Engineer: An asparagine sits between a glycine and a valine in a loop of our target, oxalate decarboxylase OxdC, and an 87-residue minibinder is modelled against it.

The target sequence is: MSQKDEFHNLEDGVGGLLRELAPGLTTRIFAGEQAMLSVVTIAPHASGTLHHHPEEQWGVLLEGTAIRVQGDEEIPVKKGDFWRTPGNVPHTMRAGPEGARVLDIFSPPRPEYRKPGKGFGA

The starting binder is: DRERLERNIANVRRALAKMSVGDLTPEQRAAAYAEMRRMMEEKGLPGSLEEQEQEYPEYFRRIGKREAMRLYARGILAELEAQLARQ

Folding the sequences together gives this model.
Amino acid sequence: MSQKDEFHNLEDGVGGLLRELAPGLTTRIFAGEQAMLSVVTIAPHASGTLHHHPEEQWGVLLEGTAIRVQGDEEIPVKKGDFWRTPGNVPHTMRAGPEGARVLDIFSPPRPEYRKPGKGFGA
Amino acid sequence: DRERLERNIANVRRALAKMSVGDLTPEQRAAAYAEMRRMMEEKGLPGSLEEQEQEYPEYFRRIGKREAMRLYARGILAELEAQLARQ
């Protein structure tokens, strides 16, 4: 089956539920039944707040550079690096001088991200 | 579900096991945790530990960034364990 609802592009700014995560961090959220994808754009040097959630997360750095904070580690990441954040492990990220674009994947989908709102959820 | 809760407790315990142990007494840990909670409610903690030290220099000079993260993770673990006990 081919429908416009099922086909997306990471770069064109079209579709998804828009959400401001923090100043300088916005996302477009695409919820499926078993997984949720979030395309995050991070302005140069912008940072998320430290947070956690029960859903397992994978992330992929699509463009730019960043520092990933997870547990007590600070890990520099570049295009093509990807990571897993086990459920409830505290984490955040700060973009480098070029900003960053990140694909986040949650499984199961986060309920907080199914509705309009701000922030990283609970 | 209970299985996810148990996995997440294990996840946080593994993260804590990698963190350095501080010398705080239980009273000092409770006070430091309460102070951290106020900072989080106010502005949130910045994304990097360097930025955290810049925004809250007296706290992080006294407590240290590794112990501060450890305190945050211990709070998470306590809440998850309480949830499991109610199952």

How do they meet?

Analyst: All structures and outcomes here are computed predictions, with no experimental measurement behind them. That asparagine, target Asn88, touches binder Asn8 and Val12 in helix 1 and Leu80 in helix 5. Helix 5 also covers target Leu50, His52 and Pro90. Each variant is made from, and compared with, the best design so far, called the template.

Engineer: Binder Tyr72, in helix 5, rests on target Leu50 and Pro90. Does Y72E leave binding unchanged?

Analyst: No, predicted binding drops sharply. Glutamate reaches the same residues, but the binder shifts. A charge probably suits this nonpolar patch less than a ring does.

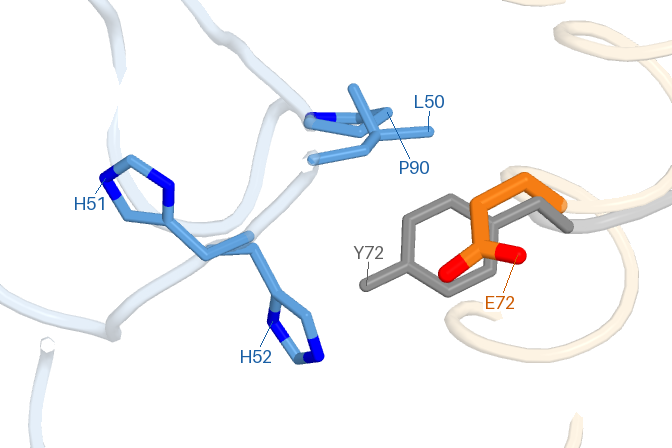
Y72E near target Leu50, His51, His52 and Pro90, with the old side chain gray, the new orange and target residues blue. Dashes in these pictures mark polar contacts in a single prediction; a bond that most other predictions lack is treated as absent in the text.

Engineer: Binder Ala15, in helix 1, has no stable contact, while Met69, in helix 5, touches target Leu50, Gly71, Asp72 and Pro90. Characterise A15Q with M69I.

Analyst: Favourable: predicted binding improves, and this becomes the template. Gln15 reaches target Gly71 and Val89, while Ile69 keeps Leu50 and Asp72. Binder Glu50 gains a hydrogen bond to the target's Leu50 backbone, and binder Tyr72 meets target His52. Glutamine may fill a gap, but neither change is isolated.

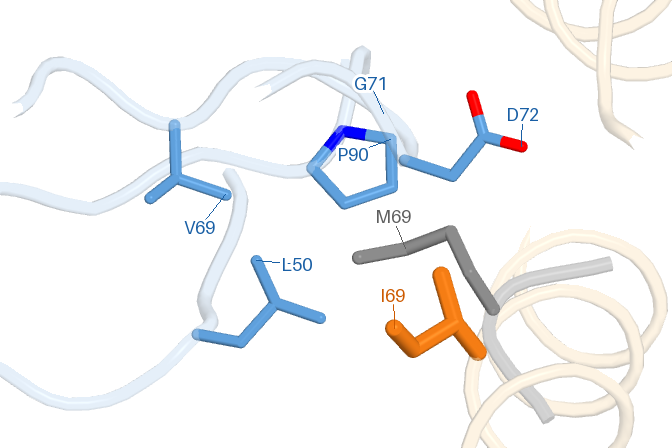
M69I near target Leu50, Gly71, Asp72 and Pro90.

Engineer: Binder Ile76, in helix 5, lies against target His52 and Pro90. Is I76M going to bind worse?

Analyst: Yes, far worse in the prediction, with no reliable placement. The longer methionine may not fit where branched isoleucine does.

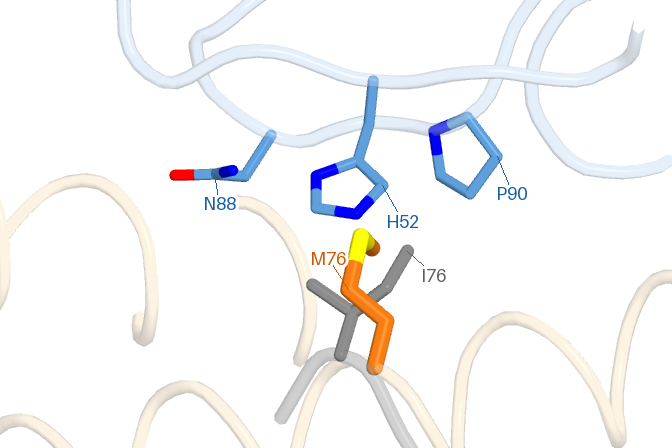
I76M near target His52, Asn88 and Pro90.

Engineer: Binder Arg4, in helix 1, touches target Pro54. Does R4L, paired with I76T at that same isoleucine, leave binding unchanged?

Analyst: No, computed binding falls steeply. Leu4 only grazes Pro54, and Thr76 hydrogen-bonds to target His52 but leaves Pro90. Binder Glu50 loses its hydrogen bond, though Lys65 gains a salt bridge to target Glu74. Reduced nonpolar packing at either position could be responsible.

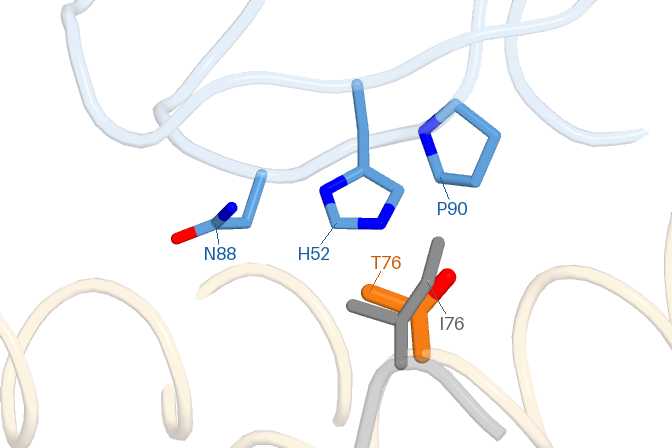
I76T near target His52, Asn88 and Pro90.

Engineer: Binder Asn8 hydrogen-bonds to target Asn88 and the Pro54 backbone and touches Gly87; binder Val12 leans on Asn88. What is the effect of N8Q with V12E?

Analyst: Very unfavourable: predicted binding suffers, and no dependable arrangement emerges. A longer amide may misalign the hydrogen bonds, or the new charge may be poorly accommodated.

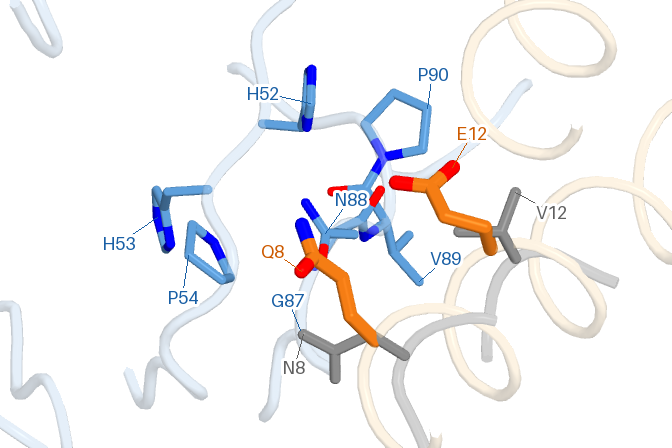
N8Q and V12E laid onto the template's pose, near target Pro54, Gly87 and Asn88.

Engineer: N8F replaces that same binder asparagine, and L80M replaces the leucine against target Asn88. Will this variant bind worse?

Analyst: Yes, it is predicted to be much worse, and its position is uncertain. Phenylalanine cannot supply the amide's hydrogen bonds, although methionine may share the blame.

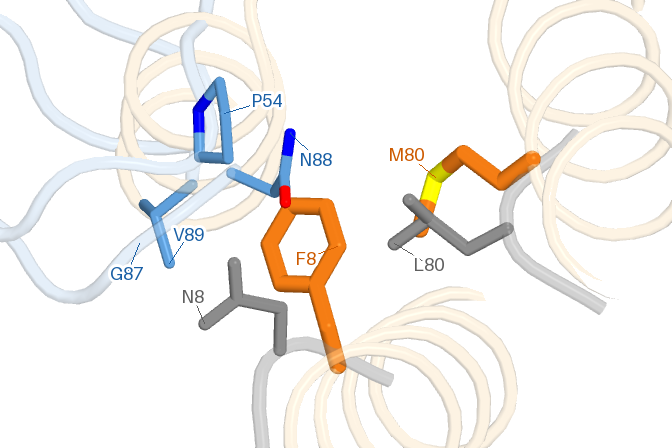
N8F and L80M laid onto the template's pose, near target Pro54, Gly87 and Asn88.

Engineer: Binder Met19, in a loop, contacts target Gly71 and Asp72. Does M19Y leave binding as it is?

Analyst: No, modelled binding goes far down. Tyrosine touches target Asp72 and hydrogen-bonds to Glu73, but the binder moves, losing hydrogen bonds from its Ser20 and Glu50. Accommodating the ring seems to cost more than it adds.

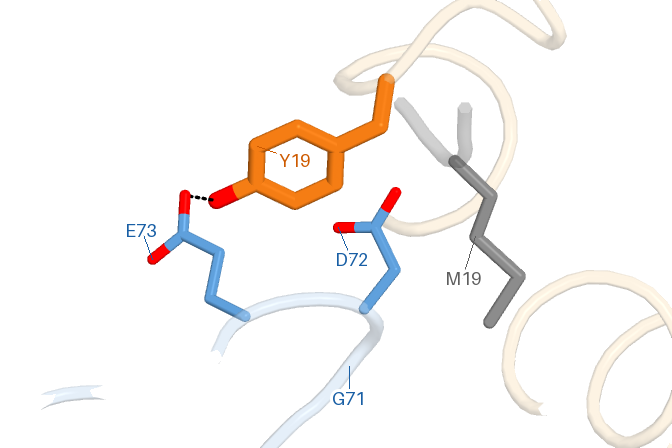
M19Y near target Gly71, Asp72 and Glu73.

Engineer: Binder Glu50, in helix 3, touches target Thr49 and bonds to the Leu50 backbone; binder Ala73, in helix 5, just brushes target Pro90. Characterise E50R with A73L.

Analyst: Strongly unfavourable for predicted binding. Leu73 settles on Pro90, but Arg50 loses the bond and hardly reaches Thr49, and binder Ser20 loses its bond too. Arginine's side chain cannot accept a backbone hydrogen bond, which may matter, as may leucine's bulk.

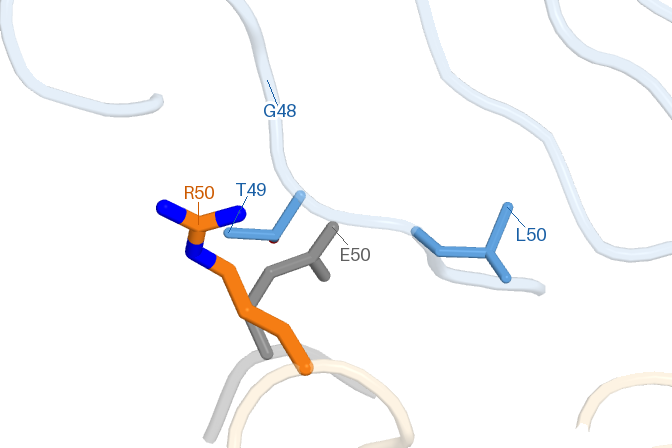
E50R near target Gly48, Thr49 and Leu50.

Engineer: Binder Ser20, in a loop, hydrogen-bonds through its backbone to target Asp72. Is S20K going to bind worse?

Analyst: No, better by prediction, so Lys20 joins the template. The backbone bond stays, and binder Ile69 leaves target Leu50. No new contact explains the gain, though a positive charge may suit the acidic target Asp72 and Glu73.

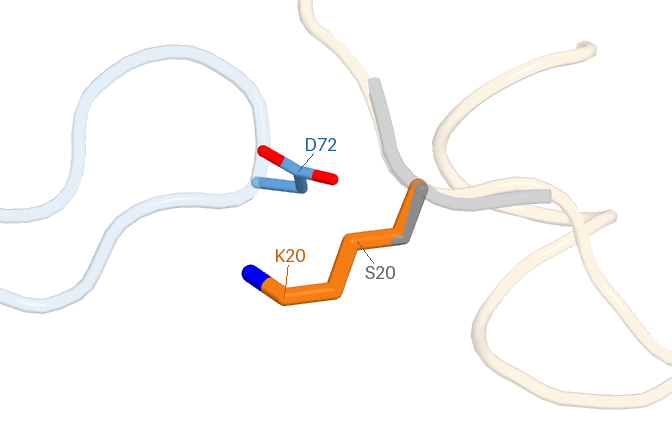
S20K near target Asp72.

Engineer: Back to binder Asn8, bonded to target Pro54 and Asn88. Does N8Q alone leave binding unchanged?

Analyst: No, predicted binding plunges, without a trustworthy docking position. One extra methylene is enough, suggesting that those hydrogen bonds need asparagine's exact reach.

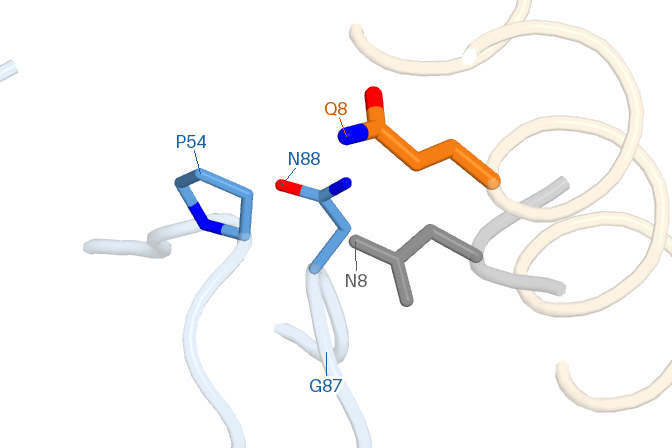
N8Q near target Pro54, Gly87 and Asn88.

Engineer: Binder Pro46 lies in a loop with no lasting target contact. How does P46T affect binding?

Analyst: It is neutral: computed binding is about the same, and the template stays. Binder Ile69 regains target Leu50, but threonine makes no stable contact, probably why it matters little.

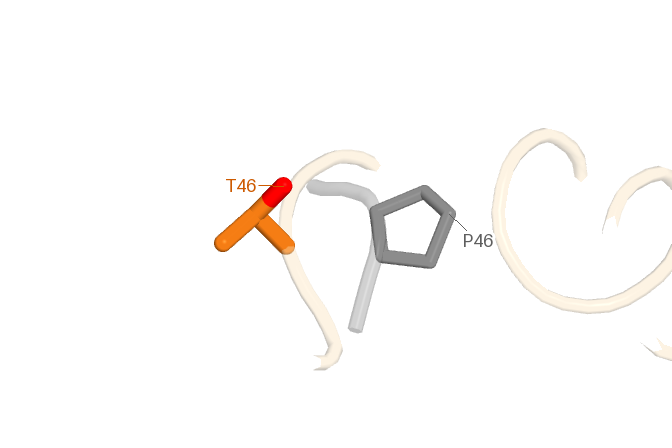
P46T, with no target residue close enough to draw.

Engineer: Binder Gln52, in helix 3, and Arg74, in helix 5, also lack stable contacts. Will Q52L with R74K bind worse?

Analyst: Yes, predicted binding is worse. Neither new residue engages the target. Binder Lys18 gains a salt bridge to target Glu73, but binder Tyr72 loses target His51 and its hydrogen bond to the Leu50 backbone. The effect looks indirect.

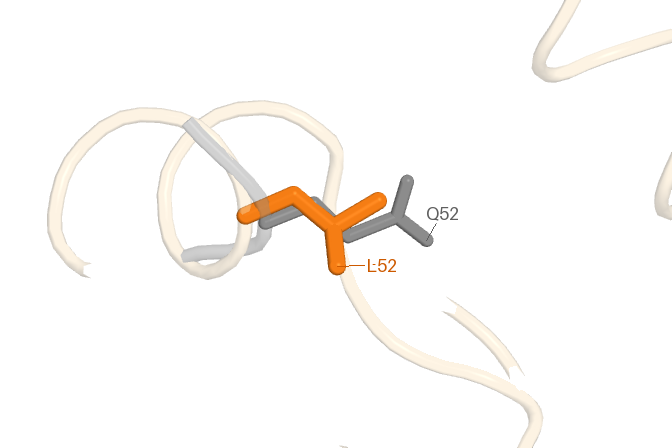
Q52L, with no target residue close enough to draw.

Engineer: Does M19P, replacing the binder methionine on target Gly71 and Asp72, leave binding unchanged?

Analyst: No, expected binding declines greatly. Proline holds no contact, the binder shifts, and its Lys20 and Leu49 lose their backbone bonds to the target. Given the tyrosine result, this spot may need a long, flexible side chain.

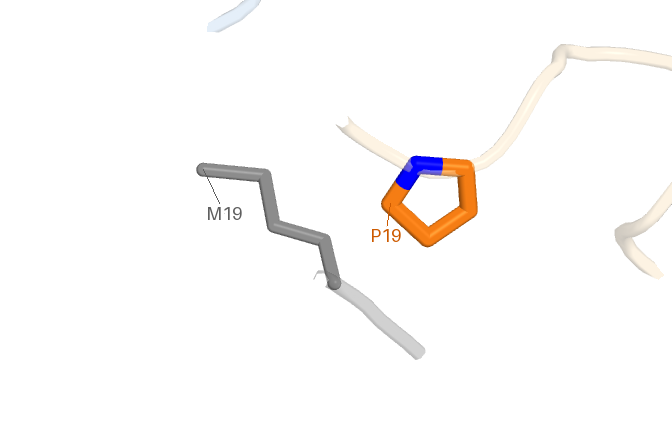
M19P, with the old binder laid onto the new pose and no target residue close enough to draw.

Engineer: Binder Met39, in helix 2, has no lasting target contact, like Pro46. Characterise M39Q with P46T.

Analyst: Unfavourable: predicted binding suffers badly, and the contacts do not explain it. Since P46T alone is neutral, suspicion falls on M39Q or the combination, perhaps through the binder's own folding.

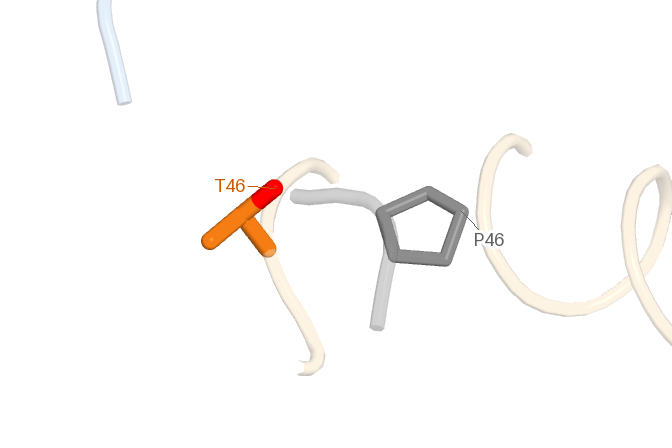
P46T, with no target residue near enough to show.

Engineer: Binder Val12 meets target Asn88, and binder Gln15 meets target Gly71 and Val89. Is V12S with Q15K going to bind worse?

Analyst: Yes, far worse as modelled, with no convincing placement. Serine offers less packing and lysine may bury a charge; either could be the cause.

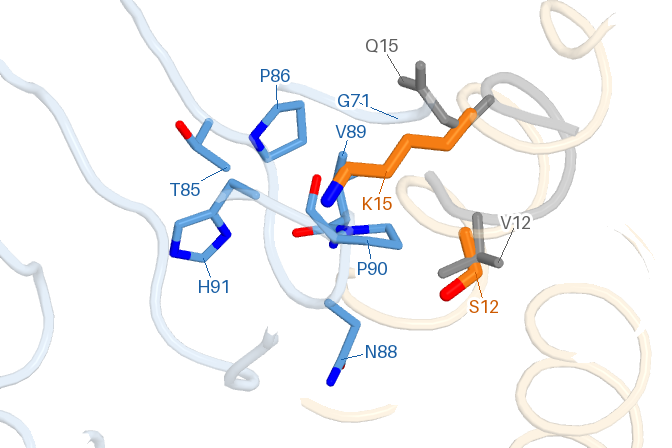
V12S and Q15K laid onto the template's pose, near target Gly71, Asn88 and Val89.

Engineer: Binder Leu49, in helix 3, nestles against target Leu50, and their backbones share a hydrogen bond. Does L49E leave binding unchanged?

Analyst: No, predicted binding goes down heavily. Binder Glu49 and Glu50 both disengage, despite new salt bridges elsewhere to target Asp72 and Glu74. The leucine pairing probably holds the backbones together.

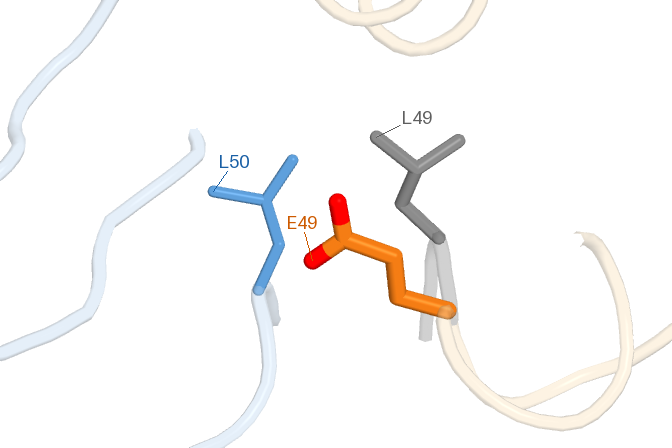
L49E near target Leu50.

Engineer: Binder Glu50 holds target Thr49 and Leu50, while binder Gln83, in helix 5, has no regular partner. What do E50D and Q83E do together?

Analyst: They are very unfavourable for computed binding. Neither keeps a target contact, and binder Lys20 and Leu49 lose their backbone bonds. Aspartate may be too short, though Q83E could contribute.

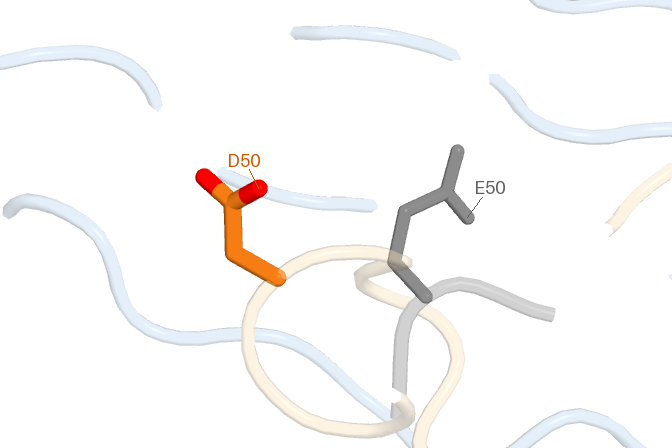
E50D, with the old binder laid onto the new pose and no target residue close enough to draw.

Engineer: Binder Ile76 still sits on target His52 and Pro90. With Lys20 in the template, will I76M bind worse?

Analyst: Yes, again far worse in the prediction, and again without a reliable position. Shape appears to matter here beyond being nonpolar.

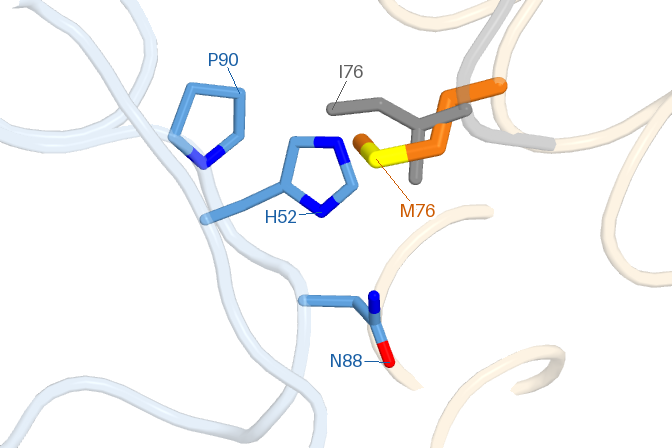
I76M beside target His52, Asn88 and Pro90.

Engineer: Binder Leu80 rests on target Asn88. Does L80P leave binding unchanged?

Analyst: No, predicted binding drops severely, and the binder cannot be placed with confidence. Proline probably distorts helix 5 as well as removing leucine's packing.

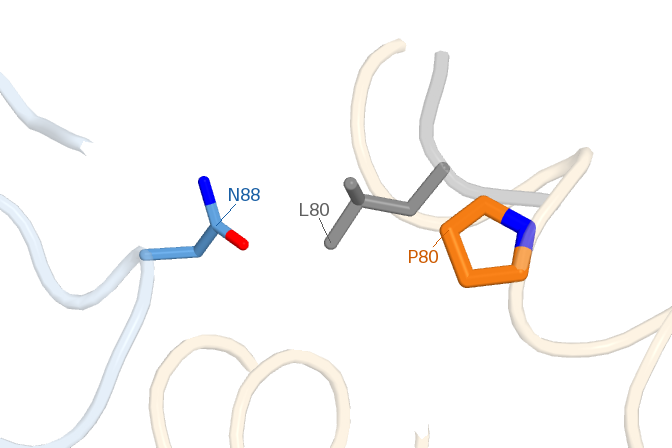
L80P laid onto the template's pose, near target Asn88.

Engineer: Which design comes out best?

Analyst: The one carrying A15Q, M69I and S20K, predicted to bind far better than the start, with a confidently modelled interface.

Its sequence is: DRERLERNIANVRRQLAKMKVGDLTPEQRAAAYAEMRRMMEEKGLPGSLEEQEQEYPEYFRRIGKREAIRLYARGILAELEAQLARQ

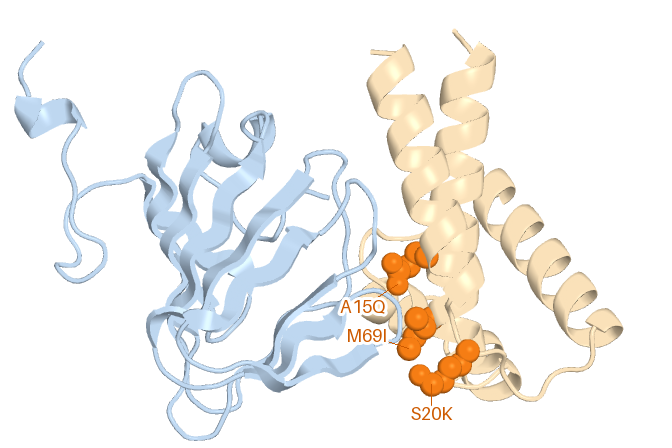
The final complex, with the target pale blue, the binder pale orange and side chains that differ from the start as orange spheres.

Engineer: What does this target want from a binder?

Analyst: The predictions favor closely sized side chains against its loops. In binder helix 1, that means the short amide of Asn8 bonding to target Pro54 and Asn88, with binder Asn11, Val12 and Gln15 alongside. In helix 5, it means aromatic Tyr72 and branched Ile76 over target His52 and Pro90, and binder Leu80 on target Asn88. Target Leu50 is held by the binder's nonpolar Leu49 and long, acidic Glu50, both bonding to its backbone. Target Asp72 is met by the binder's flexible Met19, nonpolar Ile69 and positive Lys20.

The predictions disfavor acidic replacements at binder positions 49 and 72, longer side chains at 8 and 76, tyrosine at 19, and proline at 19 or 80. They also suggest that a new polar contact rarely repays the loss of existing ones, and that changes away from the interface can still be costly.